# Designing a two-helix binder for ester cyclase

The target is ester cyclase.

Target sequence: MRMKNVKTMLASLALLCLVSCTDKSAKAVIEEQGKAESVQQAETLDAFYRRYIAAANARDLDAIAGMVSDDVIINGVKKKKEDSVGGFQYILDAVPDYEWKIEDLFTDGERIACRLTDTGTPTKTFLGNEPTGASISITEFASYRVRNGKFIEMWYLIDAAQVKEQLKK

Starting binder sequence: DDDDDIVAFYREQLPAARNYADILIELGRRFAGDGDDGSDERRAARRALRRMLRDLLMFVRANAGDDDEDAEELMRRLRRELRRLQ

Predicted complex (target, then binder):
């Protein structure tokens, strides 16, 4: 009663031949599978980076950690992904309402260059400046290299002069 | 004083500023010519790239000390690239 394995194997071989030859139904199925796989591979670096910033603004540190390689270069120094997450923890502890806004974003090959406006109201010492109740709106320059779907280099540049000036009374 | 604190912070970020500038300069080589791809998208990308370079130049000027030769070299590179992309 159970000849299914033999028929399935023979049908698989026949399907390969039919797909190669003329079967419209099998051809349509293979084309649809190929499109689906192509779409799954199609996340651009632009979309990847916007997803990263969205995770930061959502305080989703697990999502951020999943986007960083275990071994990463941060500002030219070999670090671990936990060091990247720790940087976010520092910022969010000092400035609980911190928000990142992408102003300019370029991607090319493996590289990302971004300029951001960061806003918030510090409630603890931030970049060496005591809170004053004032809000900040500062420029950040960031660049990255992405490989195998993860950051392998992360370079941050925050305009500390703006923080100091904006927190003056 | 307050200016000394700003200079110290920038010196810690100089490798990041240099790396960022290197990326922008490489991107600028793609947008320097007028070839047959003078589309609106290419022109907009050139304008955005020039904006990023100007803002980085202003950042370096605001955060560097008077005698920082590395910062001065970086500013010269940025001004040269801005001129190229006019």
């Amino acid at each position: 009663m159970r000849m299914k394995n033999v028929k399935t194997m023979l049908a698989s071989l026949a399907l390969l031949c039919l797909v190669s030859c003329t079967d419209k139904s099998a051809k349509a199925v293979i084309e649809e599978q190929g499109k689906a796989e192509s779409v799954q591979q199609a996340e651009t670096l632009d979309a990847f980076y916007r997803r990263y910033i969205a995770a930061a603004n959502a305080r989703d540190l697990d999502a951020i950690a999943g986007m960083v390689s275990d071994d990463v270069i941060i500002n030219g120094v070999k670090k671990k992904k936990e060091d990247s997450v720790g940087g976010f923890q520092y910022i969010l502890d000092a400035v609980p309402d911190y928000e990142w806004k992408i102003e300019d974003l370029f991607t090319d090959g493996e590289r990302i260059a971004c300029r951001l406006t960061d806003t918030g109201t510090p409630t603890k010492t931030f970049l060496g400046n005591e809170p004053t109740g004032a809000s900040i709106s500062i420029t950040e320059f960031a660049s990255y290299r992405v490989r195998n779907g993860k950051f392998i280099e992360m370079w941050y540049l925050i305009d500390a002069a703006q923080v100091k000036e904006q927190l003056k009374k | 004083d307050d200016d000394d604190d700003i200079v110290a912070f920038y010196r810690e970020q100089l490798p990041a500023a240099r790396n960022y500038a290197d990326i922008l300069i490489e991107l600028g080589r793609r947008f320097a010519g007028d070839g047959d791809d003078g589309s609106d998208e290419r022109r907009a990308a050139r304008r955005a790239l020039r904006r990023m370079l100007r803002d980085l130049l202003m950042f370096v000027r605001a955060n560097a000390g008077d005698d920082d030769e590395d910062a001065e070299e970086l500013m010269r590179r940025l001004r040269r690239e801005l001129r190229r992309l006019q």

Every structure and outcome below was computed, not measured: they are what a structure prediction model leads us to expect, and real binding may differ.

## Along helix 1 of the binder

The first design made two changes in the binder's helix 1: D5A near its beginning and F31K near its end. Relative to the starting design, D5A + F31K was predicted to strengthen the association with the target. F31 had made no lasting contact with the target. K31 formed a salt bridge with the target's D108, and its side chain hydrogen-bonded to the backbone of T107. D5 had only grazed the target's K164, and A5 lost even that. A positive lysine probably suits the acidic D108 better than a phenylalanine does, but the two changes came together, so the gain cannot be assigned to either alone. This design became the best so far.

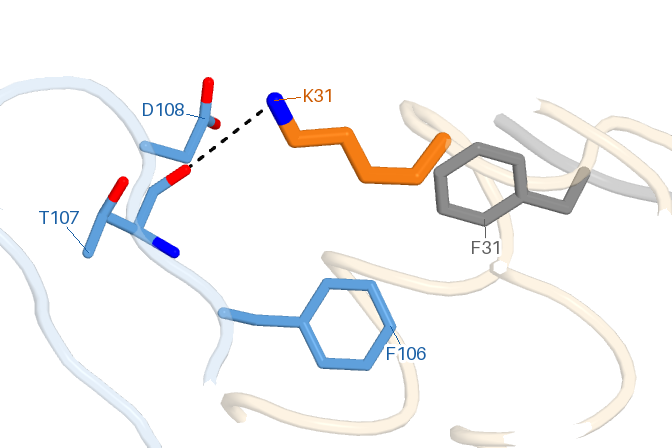
F31K near target residues F106, T107 and D108, with the old side chain gray, the new one orange and the target's residues blue. These views use one predicted model apiece and draw its polar contacts as dashes; some don't hold up in repeat predictions, and the text doesn't count them.

The next design added Q13G in the middle of helix 1 and L49P in helix 2. With Q13G + L49P in the binder, the complex was predicted to be about as stable as before. Q13 had packed against the target's L157 and hydrogen-bonded through its side chain to the backbone of I158. G13, with no side chain to offer, kept only a marginal contact with L157. P49 still rested on the target's F106, as L49 had. New contacts nearby, such as the binder's F9 against I158, may have offset the loss. The best design so far did not change.

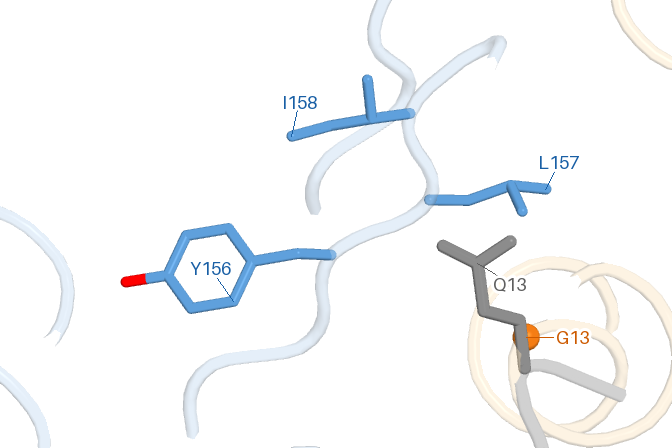
Q13G near target residues Y156, L157 and I158.

## The end of helix 2, beside D159 and A161

Two neighbors near the end of helix 2 changed next, A62Y and N63F. Owing to A62Y + N63F, the complex was predicted to weaken greatly. The side chain of N63 had hydrogen-bonded to the target's D159 and to the backbone of A161. F63 made neither bond and found no lasting contact of its own. Y62 did gain packing against A161, and the binder's Y10 picked up hydrogen bonds to D159 and to the backbone of A160, yet the prediction was still poor. A likely reason is that phenylalanine has no polar group to replace the asparagine's, although A62Y may have contributed. The changes were dropped.

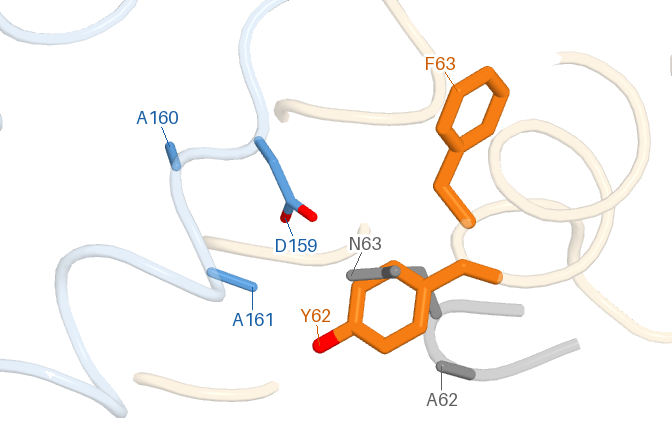
N63F and A62Y near target residues D159, A160 and A161.

Another design paired R51H, in the middle of helix 2, with N63Y. Carrying R51H + N63Y, the binder was predicted to form a far weaker interaction than that of the best design so far. Y63 kept a hydrogen bond to the target's D159 and packed against D159 and A161, but the bond to the backbone of A161 was gone. R51 had formed a salt bridge with the target's D104 while sitting close to R115, which has the same charge. H51 held on to nothing. Lost polar contacts probably explain the drop, but the pair does not show which loss mattered more. The best design so far stayed in place.

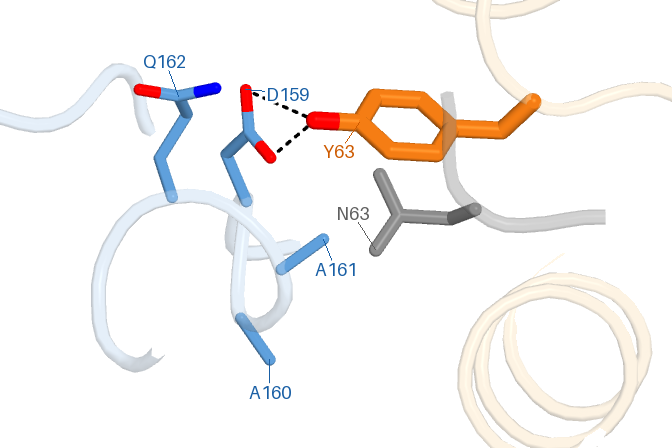
N63Y near target residues D159, A160, A161 and Q162.

## The surface from F106 to W155

The next design combined P15S in helix 1 with M52Q in helix 2. Relative to the best design so far, P15S + M52Q was predicted to weaken the association with the target severely. M52 had packed against the target's D104, F106, A113, C114 and R115. Q52 kept D104, F106 and R115 but lost A113 and C114. S15, like P15, only brushed W155. Contacts between the start of helix 1 and the target's K164 and A161 also thinned out. Glutamine's polar side chain is probably a poorer match than methionine for the nonpolar part of this surface, though P15S was never tested alone. Neither change was kept.

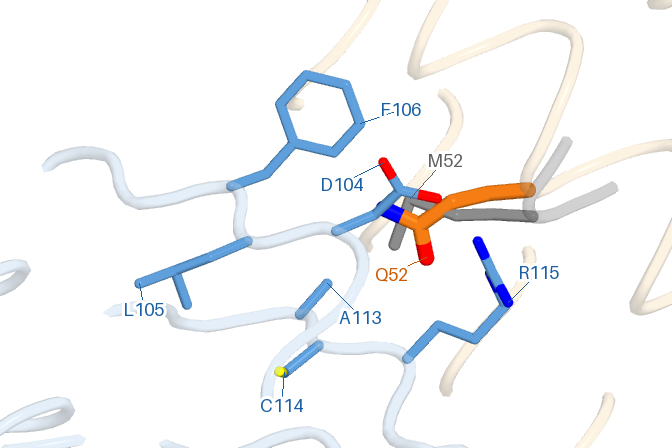
M52Q near target residues D104, L105, F106, A113, C114 and R115.

A single change followed in helix 1, N19Q. With N19Q in the binder, the complex was predicted to be about as stable as before. N19 had hydrogen-bonded to the target's S143 and packed against W155. Q19 lost the hydrogen bond and kept the packing. Since nothing else was changed, the bond to S143 seems to have added little here, perhaps because the contact with W155 survived. The best design so far was unchanged.

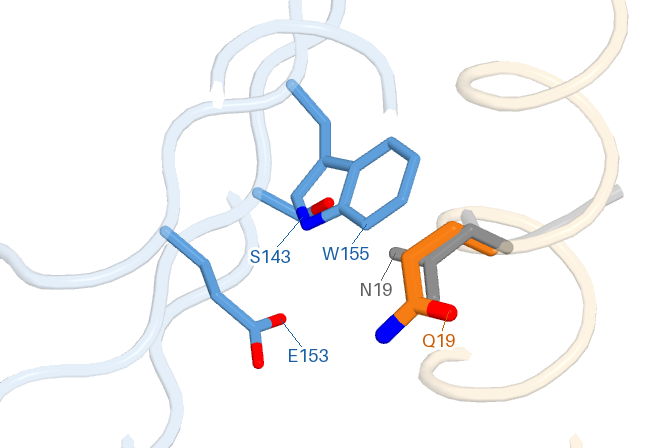
N19Q near target residues S143, E153 and W155.

Larger side chains came next at two positions, P15L in helix 1 and L49W in helix 2. Owing to P15L + L49W, the complex was predicted to weaken. Both new residues made contact: L15 packed against the target's W155, and W49 stayed against F106. Elsewhere, D3 lost its salt bridge with the target's K164, D2 no longer packed against K164, and I6 came away from A161. Those losses at the start of helix 1 may have outweighed the added bulk, but the cause cannot be tied to one change. The design was set aside.

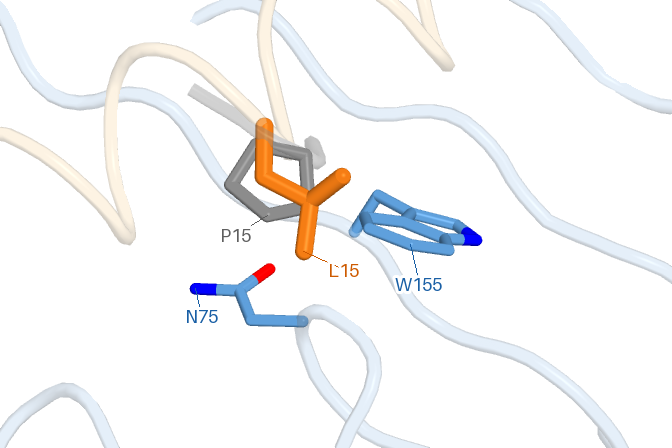
P15L near target residues N75 and W155.

## From A160 to the strand at F106

The next design joined F9Y, near the beginning of helix 1, with L49Q in helix 2. Carrying F9Y + L49Q, the binder was predicted to form a weaker interaction than that of the best design so far. Y9 kept F9's packing against the target's A160, while Q49 lost L49's contact with F106. A polar glutamine is probably less at home beside that aromatic ring than a leucine. Still, F9Y came along with it, and other contacts shifted too, including I6 leaving A161. Neither change was carried forward.

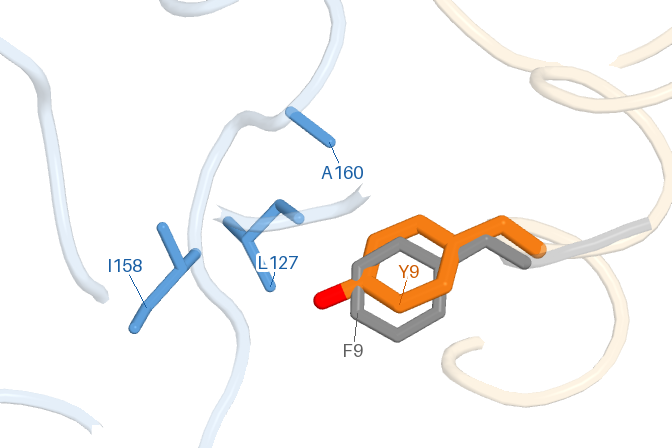
F9Y near target residues L127, I158 and A160.

In helix 2, the following design swapped the arginine's position, with A48R + R51A. Relative to the best design so far, A48R + R51A was predicted to leave the association with the target about unaltered. R48 packed against the target's F106, as A48 had, and its side chain added a hydrogen bond to the backbone of L105. A51 gave up the salt bridge with D104, along with the like charge near R115. M52 also lost its packing against C114 and R115. The new hydrogen bond may have made up for what was lost. The best design so far remained the same.

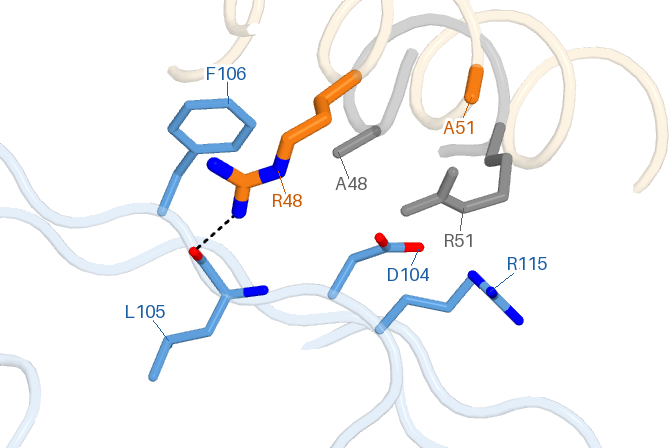
A48R and R51A near target residues D104, L105, F106 and R115.

F9Y then returned with a different partner in helix 1, A17I. With F9Y + A17I in the binder, the complex was predicted to be less stable. Both positions kept their own contacts, Y9 with the target's A160 and I17 with L157. The losses were at neighboring residues: Y20 no longer packed against A113 and C114, and Q13 lost its hydrogen bond to the backbone of I158. The larger isoleucine may have disturbed those neighbors, but F9Y could also have played a part. Both changes were discarded.

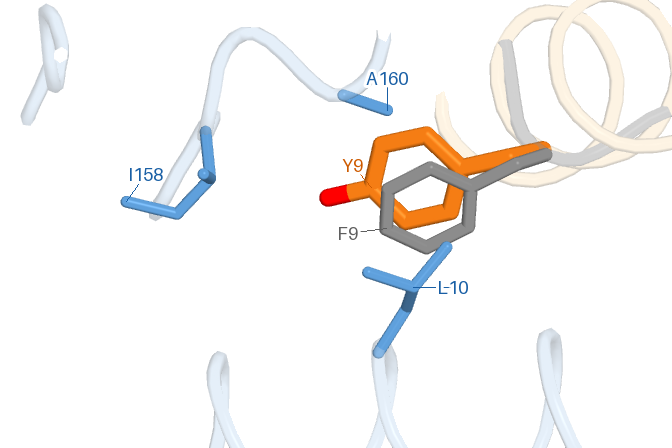
F9Y near target residues L10, I158 and A160.

## The R111 and S143 patch

One change was made in the later part of helix 1, I23V. Owing to I23V, the complex was predicted to strengthen. I23 had made only fleeting contact with the target's R111, A113 and S143, whereas V23 packed against R111 and S143. Nearby, N19 gained a hydrogen bond to W155, Y20 packed against S143, and L24 reached F106. K31 lost its packing against D108. The slightly smaller valine seems to fit this patch better, and as the only change, it can be credited with the predicted gain. I23V was kept, giving a new best design so far.

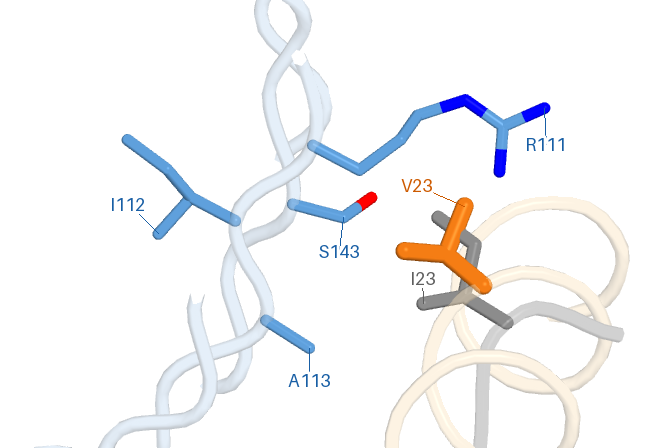
I23V near target residues R111, I112, A113 and S143.

## Both ends of the interface and the binder's outer face

The next design put F9W near the start of helix 1 and N63F near the end of helix 2. Carrying F9W + N63F, the binder was predicted to form a weaker interaction than that of the best design so far. W9 left the target's A160 and only skimmed I74 and N75. F63 again lacked N63's hydrogen bonds to D159 and to the backbone of A161. The bulk of tryptophan may not fit where phenylalanine did, but the loss at position 63 offers an equally reasonable explanation. The best design so far was retained.

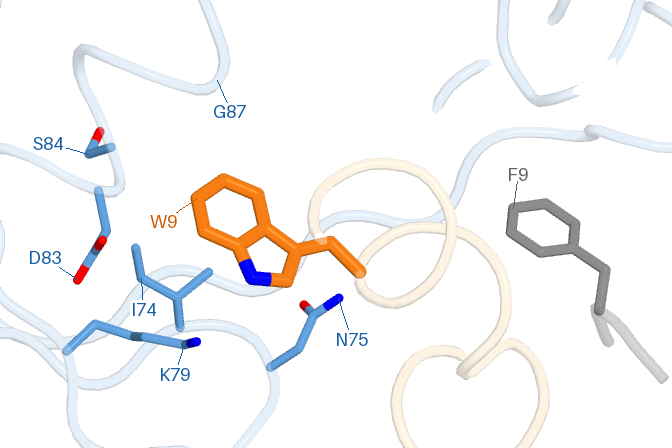
F9W near target residues I74, N75, K79, D83, S84 and G87.

M58R, in helix 2, was tried by itself. Relative to the best design so far, M58R was predicted to leave the association with the target about the same. Neither M58 nor R58 kept any contact with the target, which fits the small effect. The change was not adopted at this point.

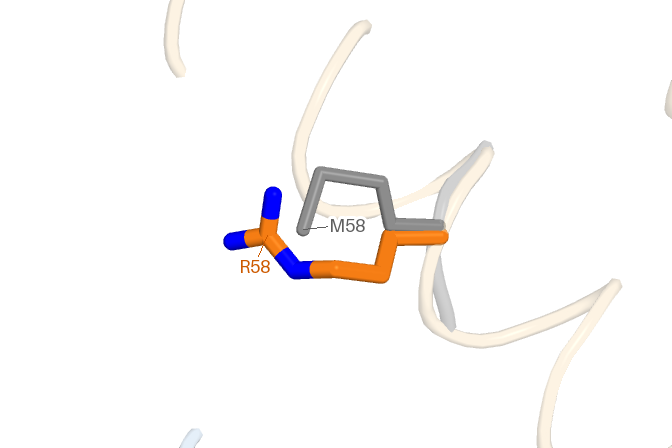
M58R, with no target residue close enough to be drawn.

M58R was then combined with Y10F in helix 1. With Y10F + M58R in the binder, the complex was predicted to be more stable. Neither position touched the target lastingly before or after, so the contacts do not explain the improvement. Because M58R alone had made little difference, the gain points to Y10F or to the two acting together. Both changes were kept, and this became the best design so far.

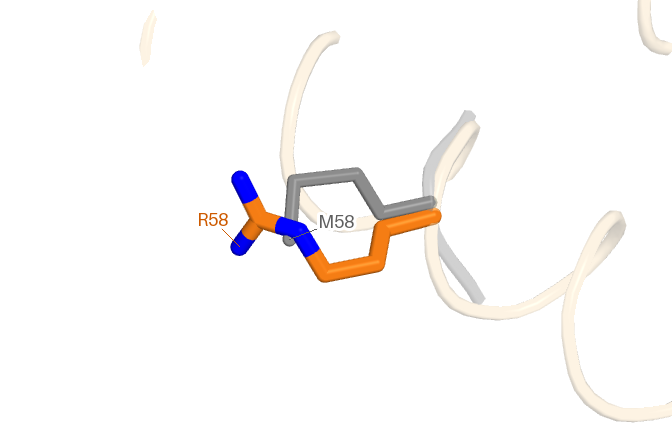
M58R in the design that also carries Y10F, with no target residue close enough to be drawn.

## Beside W155 and F106

The next design changed N19M in helix 1 and A45S in helix 2. Owing to N19M + A45S, the complex was predicted to stay about as strong as before. N19 had hydrogen-bonded to the target's S143 and W155. M19 lost both bonds but still packed against W155, and S45 stayed against F106 as A45 had. As with N19Q, keeping the contact with W155 may have been enough. The changes were not carried forward.

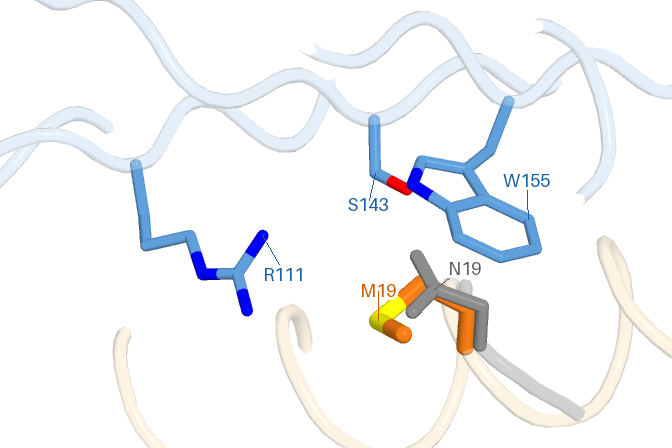
N19M near target residues R111, S143 and W155.

## The best design overall

The best design overall carried D5A, Y10F, I23V, F31K and M58R. Its complex was predicted to be far stronger than that of the starting design.

Best binder sequence: DDDDAIVAFFREQLPAARNYADVLIELGRRKAGDGDDGSDERRAARRALRRMLRDLLRFVRANAGDDDEDAEELMRRLRRELRRLQ

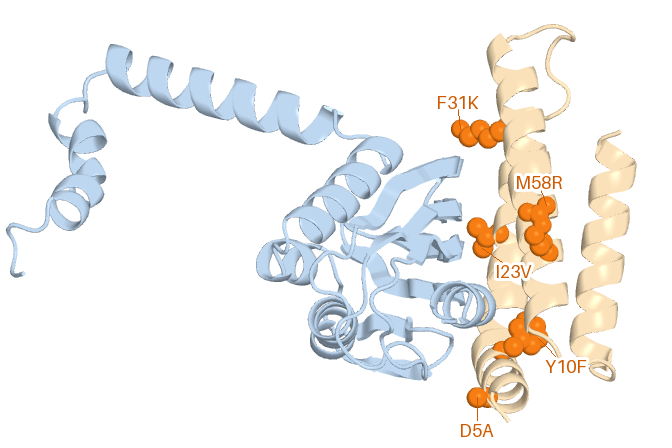
The whole complex of the best design, with the target pale blue, the binder pale orange and the side chains that differ from the start shown as orange spheres.

## What this target wants from a binder

The predictions favor two helices lying across a largely nonpolar surface, with charged and polar contacts around it. At the center, the binder's Y20, L27, M52, L56 and F59 cover target residues that include F106, A113, C114, F141 and L157. Of these five, only M52 was changed, and M52Q, together with P15S, was predicted to be much worse. A nonpolar side chain at 52 therefore looks the safer choice.

Position 63 favors asparagine. Phenylalanine and tyrosine both lost the hydrogen bond to the backbone of the target's A161, and every design with either was predicted to be weaker, though each also carried another change. F9 is also best left alone on this evidence: tyrosine and tryptophan appeared only in weaker designs, again never by themselves. Position 23 gives the clearest lesson, since valine alone was predicted to improve on isoleucine beside R111 and S143.

Charge should complement the target. Acidic D2 and D3 suit K164, D55 suits R115, and basic residues at 30 and 31 suit the stretch around T107 and D108. R51 pairs with D104, but its loss appeared tolerable when A48R came with it.

Some positions are more forgiving. Position 19 accepted glutamine alone, and methionine alongside A45S, as long as contact with W155 remained. Position 49 is less clear: proline was tolerated alongside Q13G, while tryptophan and glutamine appeared in weaker designs, so leucine is a sensible default. Position 58 faces away from the target and had little effect alone.

The predictions advise against giving up N63's hydrogen bonds, putting a polar side chain in M52's place, or assuming that more bulk means better binding. Y10F is a reminder that a change without target contacts may still matter, for reasons the contacts do not reveal.